Mutating an antibody Fv against a TACK group nucleotidyltransferase domain-containing protein

A tyrosine on a helix was the only aromatic residue in this binding site, which otherwise mixed aliphatic side chains, glycines, polar residues and many lysines and arginines. The target was a nucleotidyltransferase domain-containing protein from the TACK group, possibly just one domain of it. All structures and binding effects described here were predicted by a model, and none is an experimental result.

Target sequence: MRRRSSNSVKIFYPRYDRDYIIETLKRKFKELGKKYNIKLAILFGSYATGKFTASSDIDILVVHDSKKRNLYRRLRIELNLMGIELHIYKINEYRRLKGRINKMIKGGVLLYSSDRL

Starting Fv: VH: EVQLQESGPSLVKPSQTLSLTCSVTGDVITGNLDSWIRKFPGNKLEYMGYILVLGLEDYHPSLKSRISITRDTSKNQHYLQLSSVTTEDTATYYCANLDAGYWGEGTLVTVSA VL: DIVLTQSPATLSVTPGDSVSLSCRASQSIGKDLHWYQQKSHESPRLLIKYASKLESGIPSRFSGSGSGTDFTLSINSVETEDFGMYFCQQRTGLESTFGGGTKLEIK

Modelled complex:
Amino acid sequence: MRRRSSNSVKIFYPRYDRDYIIETLKRKFKELGKKYNIKLAILFGSYATGKFTASSDIDILVVHDSKKRNLYRRLRIELNLMGIELHIYKINEYRRLKGRINKMIKGGVLLYSSDRL
Amino acid sequence: EVQLQESGPSLVKPSQTLSLTCSVTGDVITGNLDSWIRKFPGNKLEYMGYILVLGLEDYHPSLKSRISITRDTSKNQHYLQLSSVTTEDTATYYCANLDAGYWGEGTLVTVSA
Amino acid sequence: DIVLTQSPATLSVTPGDSVSLSCRASQSIGKDLHWYQQKSHESPRLLIKYASKLESGIPSRFSGSGSGTDFTLSINSVETEDFGMYFCQQRTGLESTFGGGTKLEIK
């Protein structure tokens, strides 16, 4: 009768496969890294470790030196994925908070690293 | 094409600091995750640590108290320092960029009195 | 830490045999499992990335399969040049880990 895939649970949107999310994010950040002067992008949290549930956010660290305003909104539009939680820092903010950020992203997956600062 | 080459001493005495250099030549490497890996006698591989462009580094927990990885982007080099070595640190040391799949040729370092 | 367990530790075969090498992860790693060959006195050589993607220049007799925790490297009709060590590697995080290796040797 109502036979559905695993995404028919009570959440409003289907959850992504981990490999799909990682490949998609790596591809998108390859382009976005240059467009927004992104220096580092790391997937962390439950999607990085593989211990996510239907309600888990997709947590992404972004460290940048972009001159564009409203980068949070711009990246959400460009990424166009449900459940994204962006943690965006300028380079100087990252340096001041490096110890806390490094602990937060432990076990993370590298999505993008620029060749230059 | 990219080439990585390790250089440094082949023999180090216990309690000294092992210092190795990785030199990168050829095309520019994108997605730079500069890493050091070692292979022990008996063919066991250990990922030692990495450094990224922003200076983010992390190390294998067993090595954290005595390892340092640094880089000089103007020279296309990165460096490994491992202090207070013992005979258990005898291994072949490789530098690598694991995202791009490039490895150096490896250098055998023997720690012996 | 994610532990990779390779089996068997040693596999003795005659050229022409077809073989399978196993790598099992202590937790799901999706398809972030990569296979290397290392011959004596050489650097590791990447054969397969992302569980099943054959690297350029690697003979088609090599193939990979699996996802999650169980992965297999297959060699169809082993050639004399294939003898050596085989390592699996996971790269799900910033750190990487390697399996203990499988030695493919001539019977």
């Amino acid at each position: 009768m109502r036979r559905r895939s695993s995404n028919s649970v009570k959440i409003f949107y289907p959850r992504y496969d981990r490999d799909y999310i990682i490949e998609t994010l790596k591809r998108k950040f390859k382009e976005l890294g240059k467009k927004y002067n992104i220096k580092l992008a790391i997937l962390f949290g439950s999607y990085a470790t593989g211990k996510f549930t239907a309600s888990s956010d997709i947590d992404i660290l972004v460290v940048h030196d972009s001159k564009k305003r409203n980068l949070y909104r711009r990246l959400r539009i460009e990424l166009n994925l449900m459940g994204i939680e962006l943690h965006i820092y300028k380079i100087n903010e990252y340096r001041r908070l490096k110890g806390r950020i490094n602990k937060m992203i432990k076990g993370g997956v590298l999505l993008y690293s620029s060749d230059r600062l | 094409e990219v080439q990585l080459q390790e250089s440094g001493p082949s023999l180090v005495k216990p309690s000294q600091t092992l210092s190795l250099t990785c030199s990168v030549t050829g095309d520019v490497i994108t997605g730079n995750l500069d890493s050091w890996i070692r292979k022990f006698p008996g063919n066991k591989l250990e990922y030692m640590g990495y450094i990224l462009v922003l200076g983010l580094e992390d190390y294998h927990p067993s090595l954290k108290s005595r390892i340092s990885i640094t880089r000089d982007t103007s020279k296309n080099q990165h460096y490994l320092q491992l202090s207070s070595v013992t005979t258990e640190d005898t291994a072949t040391y490789y530098c690598a960029n694991l995202d791009a799949g490039y490895w150096g040729e490896g250098t055998l370092v023997t720690v012996s009195a | 830490d994610i532990v990779l367990t390779q089996s068997p530790a040693t596999l003795s075969v005659t050229p022409g045999d077809s073989v399978s090498l196993s790598c099992r992860a202590s937790q799901s790693i999706g398809k972030d499992l990569h296979w290397y060959q290392q011959k004596s006195h050489e650097s590791p050589r990447l054969l397969i990335k992302y569980a099943s993607k054959l690297e350029s220049g690697i003979p088609s007799r090599f193939s990979g399969s699996g996802s999650g925790t169980d992965f297999t490297l297959s060699i169809n009709s082993v050639e004399t040049e294939d003898f050596g060590m085989y390592f699996c590697q996971q790269r799900t995080g910033l750190e990487s880990t390697f399996g203990g290796g499988t030695k493919l040797e001539i019977k």

Numbering runs sequentially along each chain instead of following an antibody scheme. At the start, heavy-chain CDR-H2 supplied most of the contacts, while light-chain L94 in CDR-L3 lay against target I42 and L110 and made a backbone hydrogen bond with target G108. Each mutant was built from, and compared with, the best design up to that point, called the reference.

1. Heavy-chain L54->N replaced a CDR-H2 leucine that nestled among target L40, V63, I91, Y94 and L117. Predicted affinity was far lower, and the reference stayed. The mutant could not be placed on the target with confidence. Asparagine is close to leucine in size, but its amide needs hydrogen-bond partners, which this greasy pocket probably could not supply.

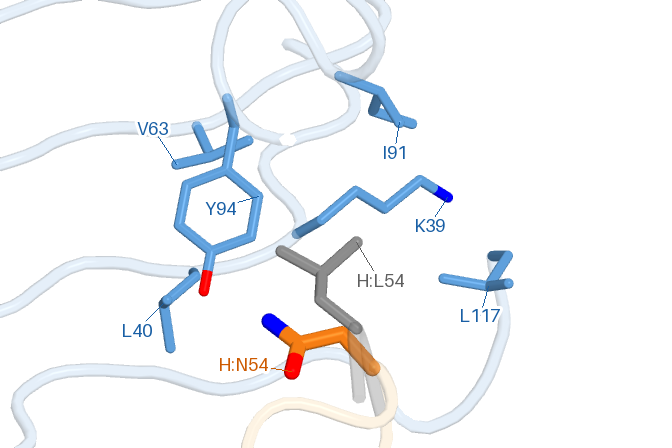
Heavy-chain L54->N laid onto the earlier pose near target L40, V63, I91 and Y94, with the old side chain gray, the new one orange and target residues blue. These views use one predicted model apiece and draw its polar contacts as dashes; the text goes by what most predictions agree on, which may be fewer bonds.

2. Heavy-chain L54->Y put an aromatic ring in place of the same leucine, next to target Y94 and its aliphatic neighbours. This was expected to hurt, and it was dropped. Again no reliable pose emerged. Tyrosine is largely hydrophobic but long and rigid, so the pocket may have selected for shape as well as greasiness.

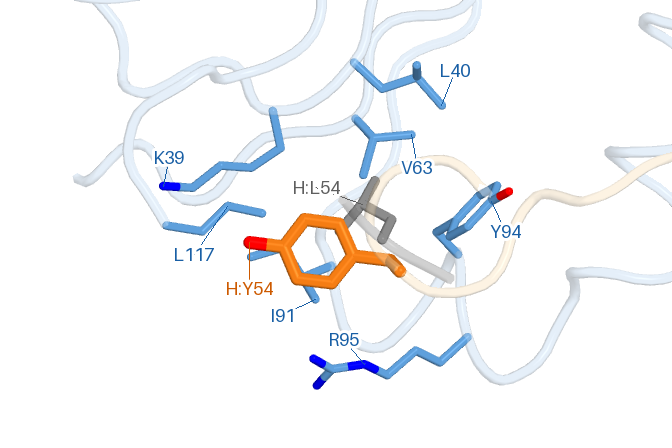
Heavy-chain L54->Y with target L40, V63, I91, Y94 and R95.

3. Light-chain D32->N removed the charge from a CDR-L1 aspartate that had no stable contact with the target. Predicted affinity was about the same, so the aspartate stayed. The asparagine found no lasting partner either, and heavy-chain L52 lost its contact with target L110. In this pose the charge apparently mattered little.

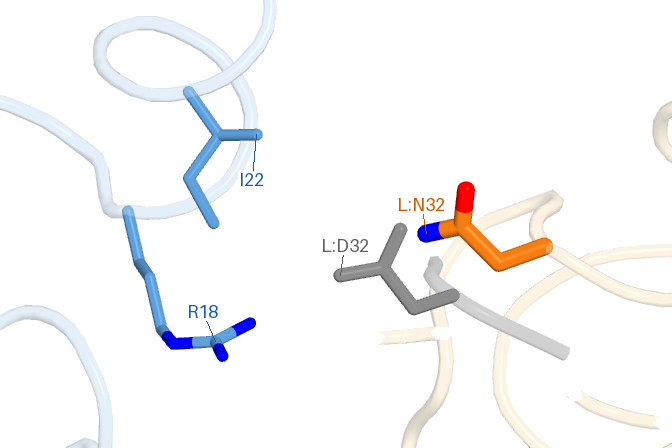
Light-chain D32->N with target R18 and I22.

4. Light-chain G93->L added a side chain to a CDR-L3 glycine that grazed target G108 and V109. The model saw no real difference in binding, and the glycine was kept. Leucine only brushed target G107 and G108, although heavy-chain L33 picked up target L110. A glycine-rich loop exposes mostly backbone, which probably left leucine little to grip.

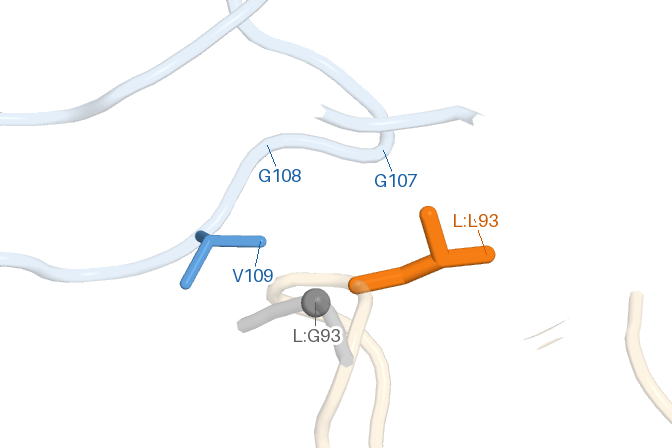
Light-chain G93->L beside target G107, G108 and V109.

5. Heavy-chain N32->G and G55->D came together. The CDR-H1 asparagine had lightly touched target S113 and D115, and the CDR-H2 glycine had hydrogen-bonded to target K98 through its backbone. The pair was expected to help and became the reference. G32 skimmed target S113, D55 kept the backbone bond, and heavy-chain L54 gained its own backbone bond to target K98. An acid could suit this lysine-rich area, but no salt bridge appeared, and neither mutation can be credited separately.

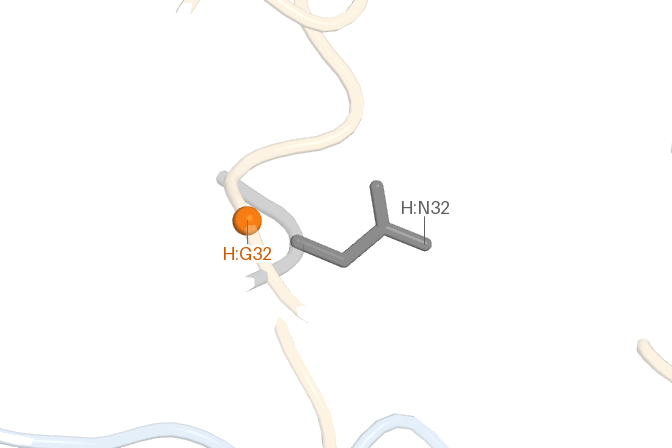
Heavy-chain N32->G, with no target residue close enough to be drawn.

6. Heavy-chain G32->D and V53->L changed the glycine near target S113 and a valine resting on target L117. Predicted affinity held roughly level, and neither was carried forward. D32 made no steady contact, while L53 kept target L117 and reached K39. Heavy-chain T30 and light-chain S28 gained hydrogen bonds to the target's D115 backbone and D19, respectively, but heavy-chain L54 lost target I91. The gains and the loss may have cancelled.

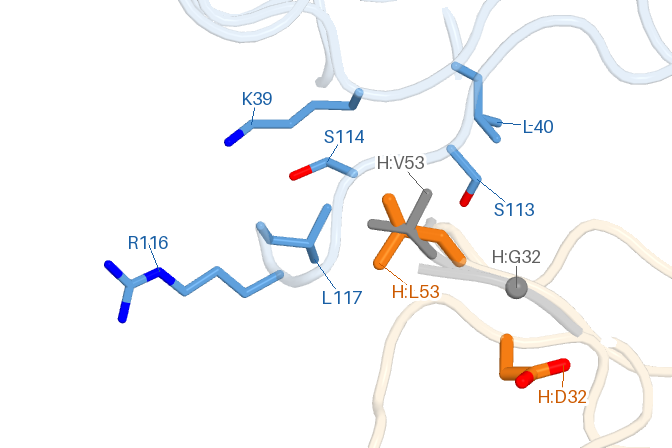
Heavy-chain V53->L and G32->D with target K39, L40, S113, R116 and L117.

7. Heavy-chain G32->R placed a long, basic side chain where glycine had only skimmed target S113. It was expected neither to help nor to hurt, so the reference stood. Yet the arginine hydrogen-bonded to the target's S113 backbone and lay against D115, forming a salt bridge with it. Such bonds may only have repaid the cost of shedding water and immobilizing a flexible side chain.

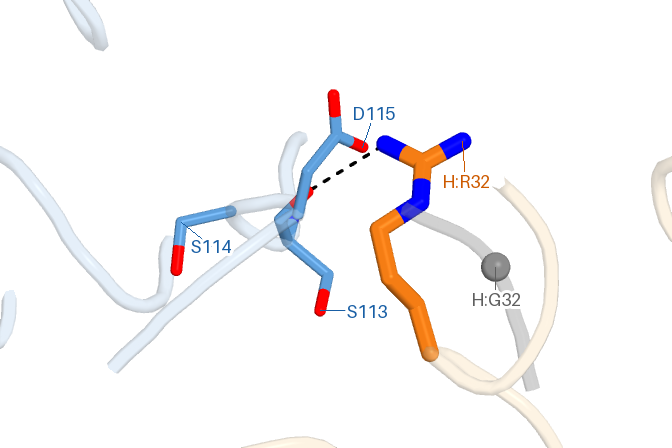
Heavy-chain G32->R with target S113, S114 and D115.

8. Heavy-chain V53->H swapped the valine on target L117 for a polar ring. Predicted affinity fell, and the valine stayed. Histidine made only glancing contact with target K39, S113 and S114, and heavy-chain L54 lost target I91. That loss had also occurred harmlessly in mutant 6, so the likelier problem was giving up the aliphatic contact with target L117.

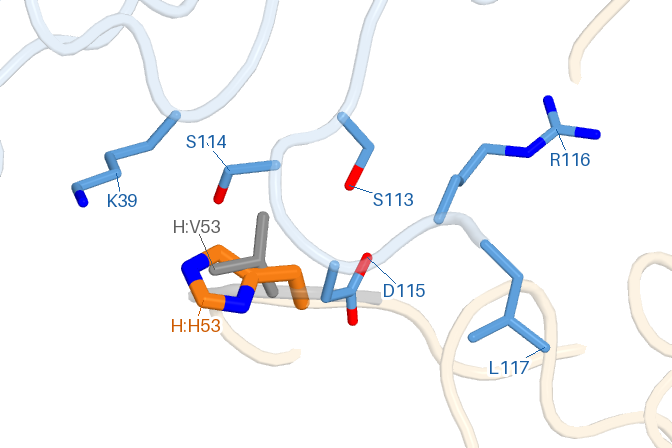
Heavy-chain V53->H with target K39, S113, S114 and L117.

9. Light-chain G93->Q changed the CDR-L3 glycine, which at this stage just brushed target G108. Predicted affinity was higher, making this the new reference. Glutamine settled against target G107, and neighbouring light-chain L94 now pressed on target G108. Leucine had made no difference here, so bulk alone was an unlikely explanation. An unbranched side chain with a polar tip probably suited the exposed backbone better.

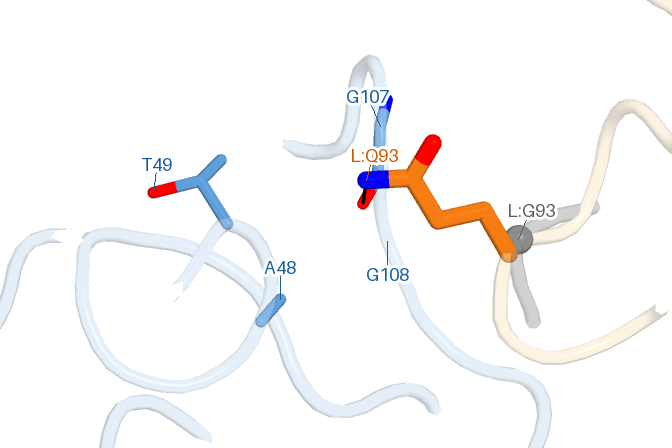
Light-chain G93->Q with target A48, T49, G107 and G108.

10. Heavy-chain D34->G and L56->V shortened an aspartate salt-bridged to target R116 and a leucine lying on target L40, N102 and I105. Together they were expected to hurt, and both were discarded. G34 had no lasting contact, and V56 barely reached the leucine's former partners. Light-chain E95 gained a hydrogen bond to the target's G107 backbone, while heavy-chain G32 lost one to target S113. Either the missing salt bridge or the looser packing could have been responsible.

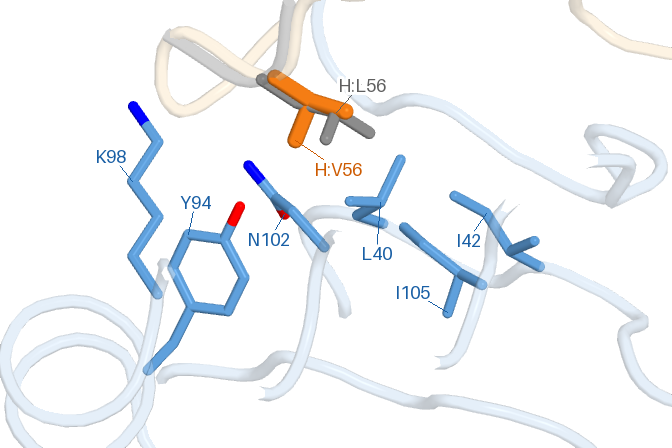
Heavy-chain L56->V with target L40, Y94, K98, N102 and I105.

11. Heavy-chain V53->Y enlarged the valine, which by now touched both target L40 and L117. The predicted loss of affinity was large, and the reference was unchanged. Tyrosine lay on target K39 instead, heavy-chain L54 lost target L40 and I91, and heavy-chain G32 lost its bond to target S113. Light-chain G30 gained a backbone hydrogen bond to target D19. As with histidine, a ring seemed to fit poorly, and this larger one may have pried L54 partly out of its pocket.

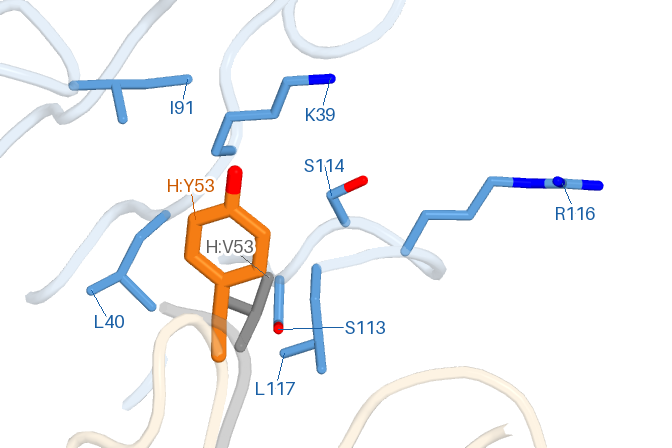
Heavy-chain V53->Y with target K39, L40, I91 and L117.

12. Heavy-chain V53->I and L54->I altered both the valine on target L40 and L117 and the leucine in the pocket beside target Y94. Predicted affinity was lower, so neither was kept. I53 lay on target R116, and I54 held target L40, V63 and Y94 but missed I91 and L117. New contacts elsewhere, including a salt bridge from heavy-chain E57 to target K98, did not compensate. Isoleucine branches closer to the backbone than leucine and may have filled the pocket less well, though the two mutations were not separated.

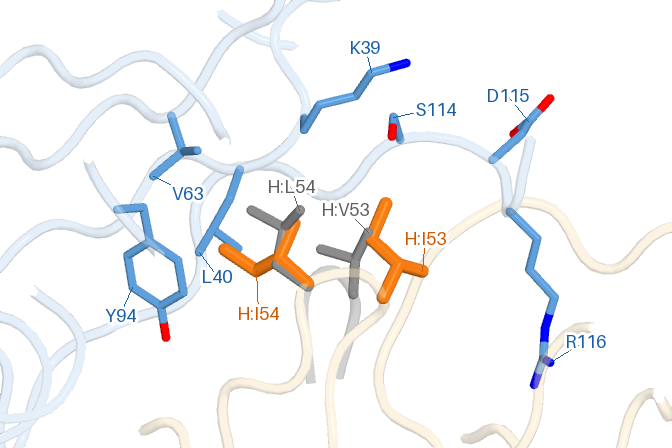
Heavy-chain L54->I and V53->I with target K39, L40, V63, Y94 and R116.

13. Heavy-chain L54->R and L56->I replaced the pocket leucine and the leucine on target L40, N102 and I105. This mutant was expected to hurt badly and was set aside. Its pose was too uncertain to assign contacts. Burying a charge in a hydrophobic pocket flanked by basic residues would be costly, which fitted the earlier results at position 54, but I56 may have contributed too.

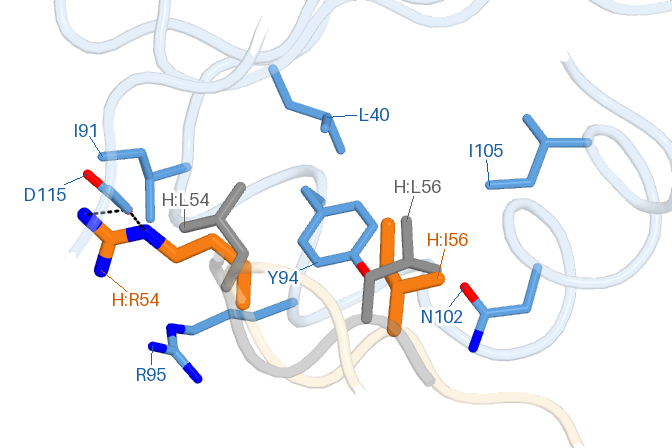
Heavy-chain L54->R and L56->I with target L40, I91, Y94, R95, N102 and I105.

14. Light-chain T92->L replaced a CDR-L3 threonine that hydrogen-bonded to target R18. The mutation was expected to help, and it joined the reference. Leucine rested on target I22 and V109, light-chain S28 bonded to target R18 through its backbone, and light-chain D32 formed a salt bridge with target K26. Heavy-chain L52 and L54 lost target L40, and heavy-chain G32 lost its bond to target S113. Covering a hydrophobic patch while the arginine kept a partner probably outweighed those losses.

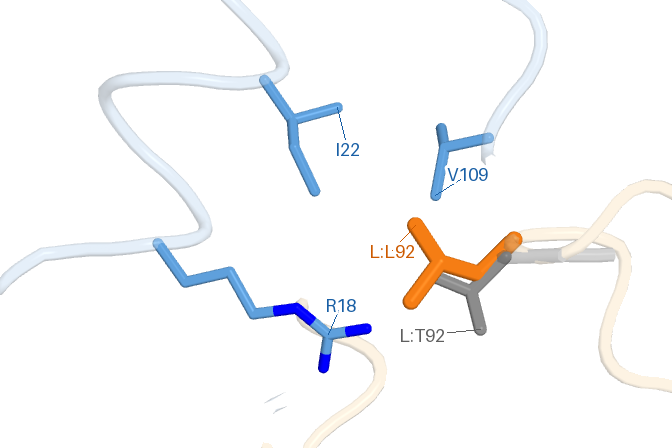
Light-chain T92->L with target R18, I22 and V109.

15. Heavy-chain L33->F changed a CDR-H1 leucine that only just reached target L110. Predicted affinity rose, and this became the reference. Phenylalanine made full contact with target L110, heavy-chain I29 and T30 gained hydrogen bonds to target R116 and D115, respectively, and light-chain L94 reached target I105. Heavy-chain L56 and D58 eased away from target N102 and K106. The ring likely filled spare room and may have steadied CDR-H1 against the target's C-terminal tail.

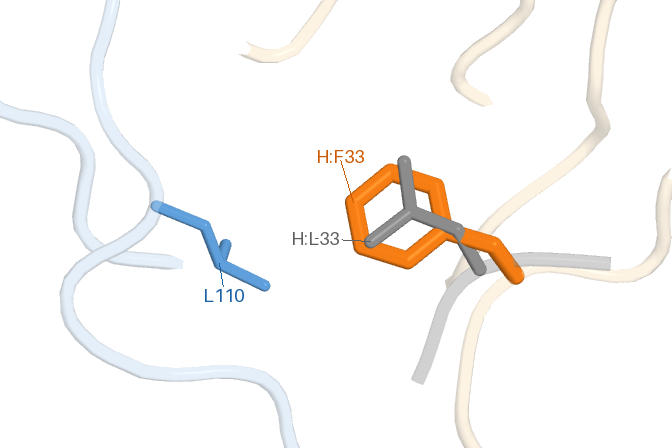
Heavy-chain L33->F with target L110.

16. Light-chain S28->R changed the CDR-L1 serine whose backbone bonded to target R18. Predicted affinity was essentially unchanged, and serine was retained. Arginine preserved that bond and added a salt bridge to target D19, while heavy-chain T30 lost its hydrogen bond to target D115. As in mutant 7, a new ion pair brought no net gain, perhaps because water competed for it.

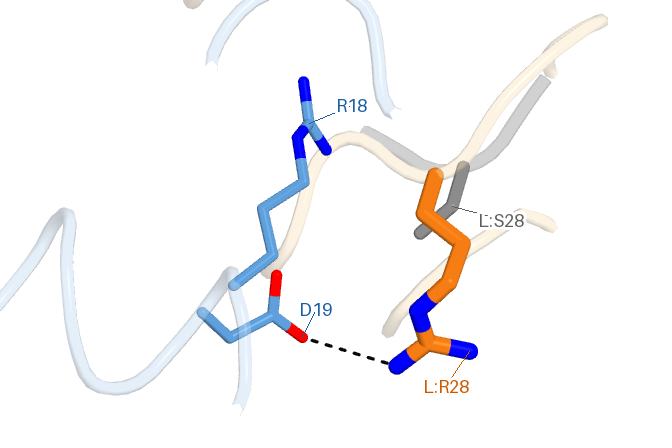
Light-chain S28->R with target R18 and D19.

17. Light-chain L92->T restored the original threonine in place of the leucine on target V109. Predicted affinity was much lower, so leucine stayed. Threonine merely grazed target R18, G108, V109 and L110, without its earlier hydrogen bond. Heavy-chain I29 and T30 also lost their hydrogen bonds to target D115 and R116. This agreed with mutant 14 and suggested that hydrophobic packing here helped seat both chains.

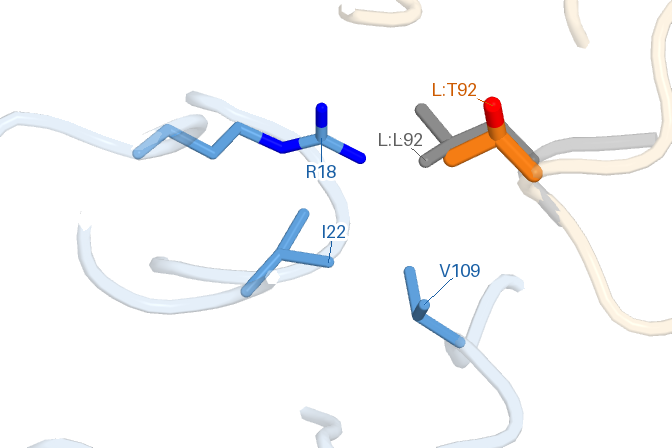
Light-chain L92->T with target R18, I22 and V109.

The best design overall was mutant 15, carrying heavy-chain N32->G, L33->F and G55->D with light-chain T92->L and G93->Q. Its predicted affinity was far higher than that of the starting Fv, and its interface was modelled with confidence.

Final Fv: VH: EVQLQESGPSLVKPSQTLSLTCSVTGDVITGGFDSWIRKFPGNKLEYMGYILVLDLEDYHPSLKSRISITRDTSKNQHYLQLSSVTTEDTATYYCANLDAGYWGEGTLVTVSA VL: DIVLTQSPATLSVTPGDSVSLSCRASQSIGKDLHWYQQKSHESPRLLIKYASKLESGIPSRFSGSGSGTDFTLSINSVETEDFGMYFCQQRLQLESTFGGGTKLEIK

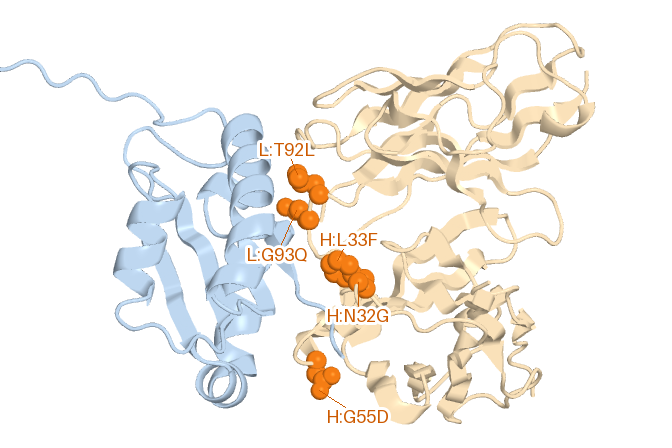
The whole final complex, with the target pale blue, the binder pale orange and side chains that differ from the start as orange spheres.

Above all, the predictions favored well-fitted hydrophobic side chains. Heavy-chain position 54 wanted leucine in the pocket formed by target L40, V63, I91 and Y94, with a modest aliphatic residue such as valine beside it at 53. Phenylalanine at heavy-chain 33 suited target L110, and leucine at light-chain 92 suited target V109. Heavy-chain L52 and L56 and light-chain L94 completed this surface, although none was mutated alone.

Around that core, the models favored glutamine at light-chain 93, which in the final complex hydrogen-bonded to the target's G107 backbone. The design also paired heavy-chain D34 with target R116, heavy-chain D58 with target K106 and light-chain D32 with target K26, though the individual worth of these salt bridges was not established.

The predictions argued against polar, charged or aromatic residues at heavy-chain 54, rings at heavy-chain 53 and threonine at light-chain 92. They also disfavored paired isoleucines at heavy-chain 53 and 54, and shortening heavy-chain 34 and 56 together. Arginines that added salt bridges to target D19 or D115 were tolerated but brought no predicted gain in affinity.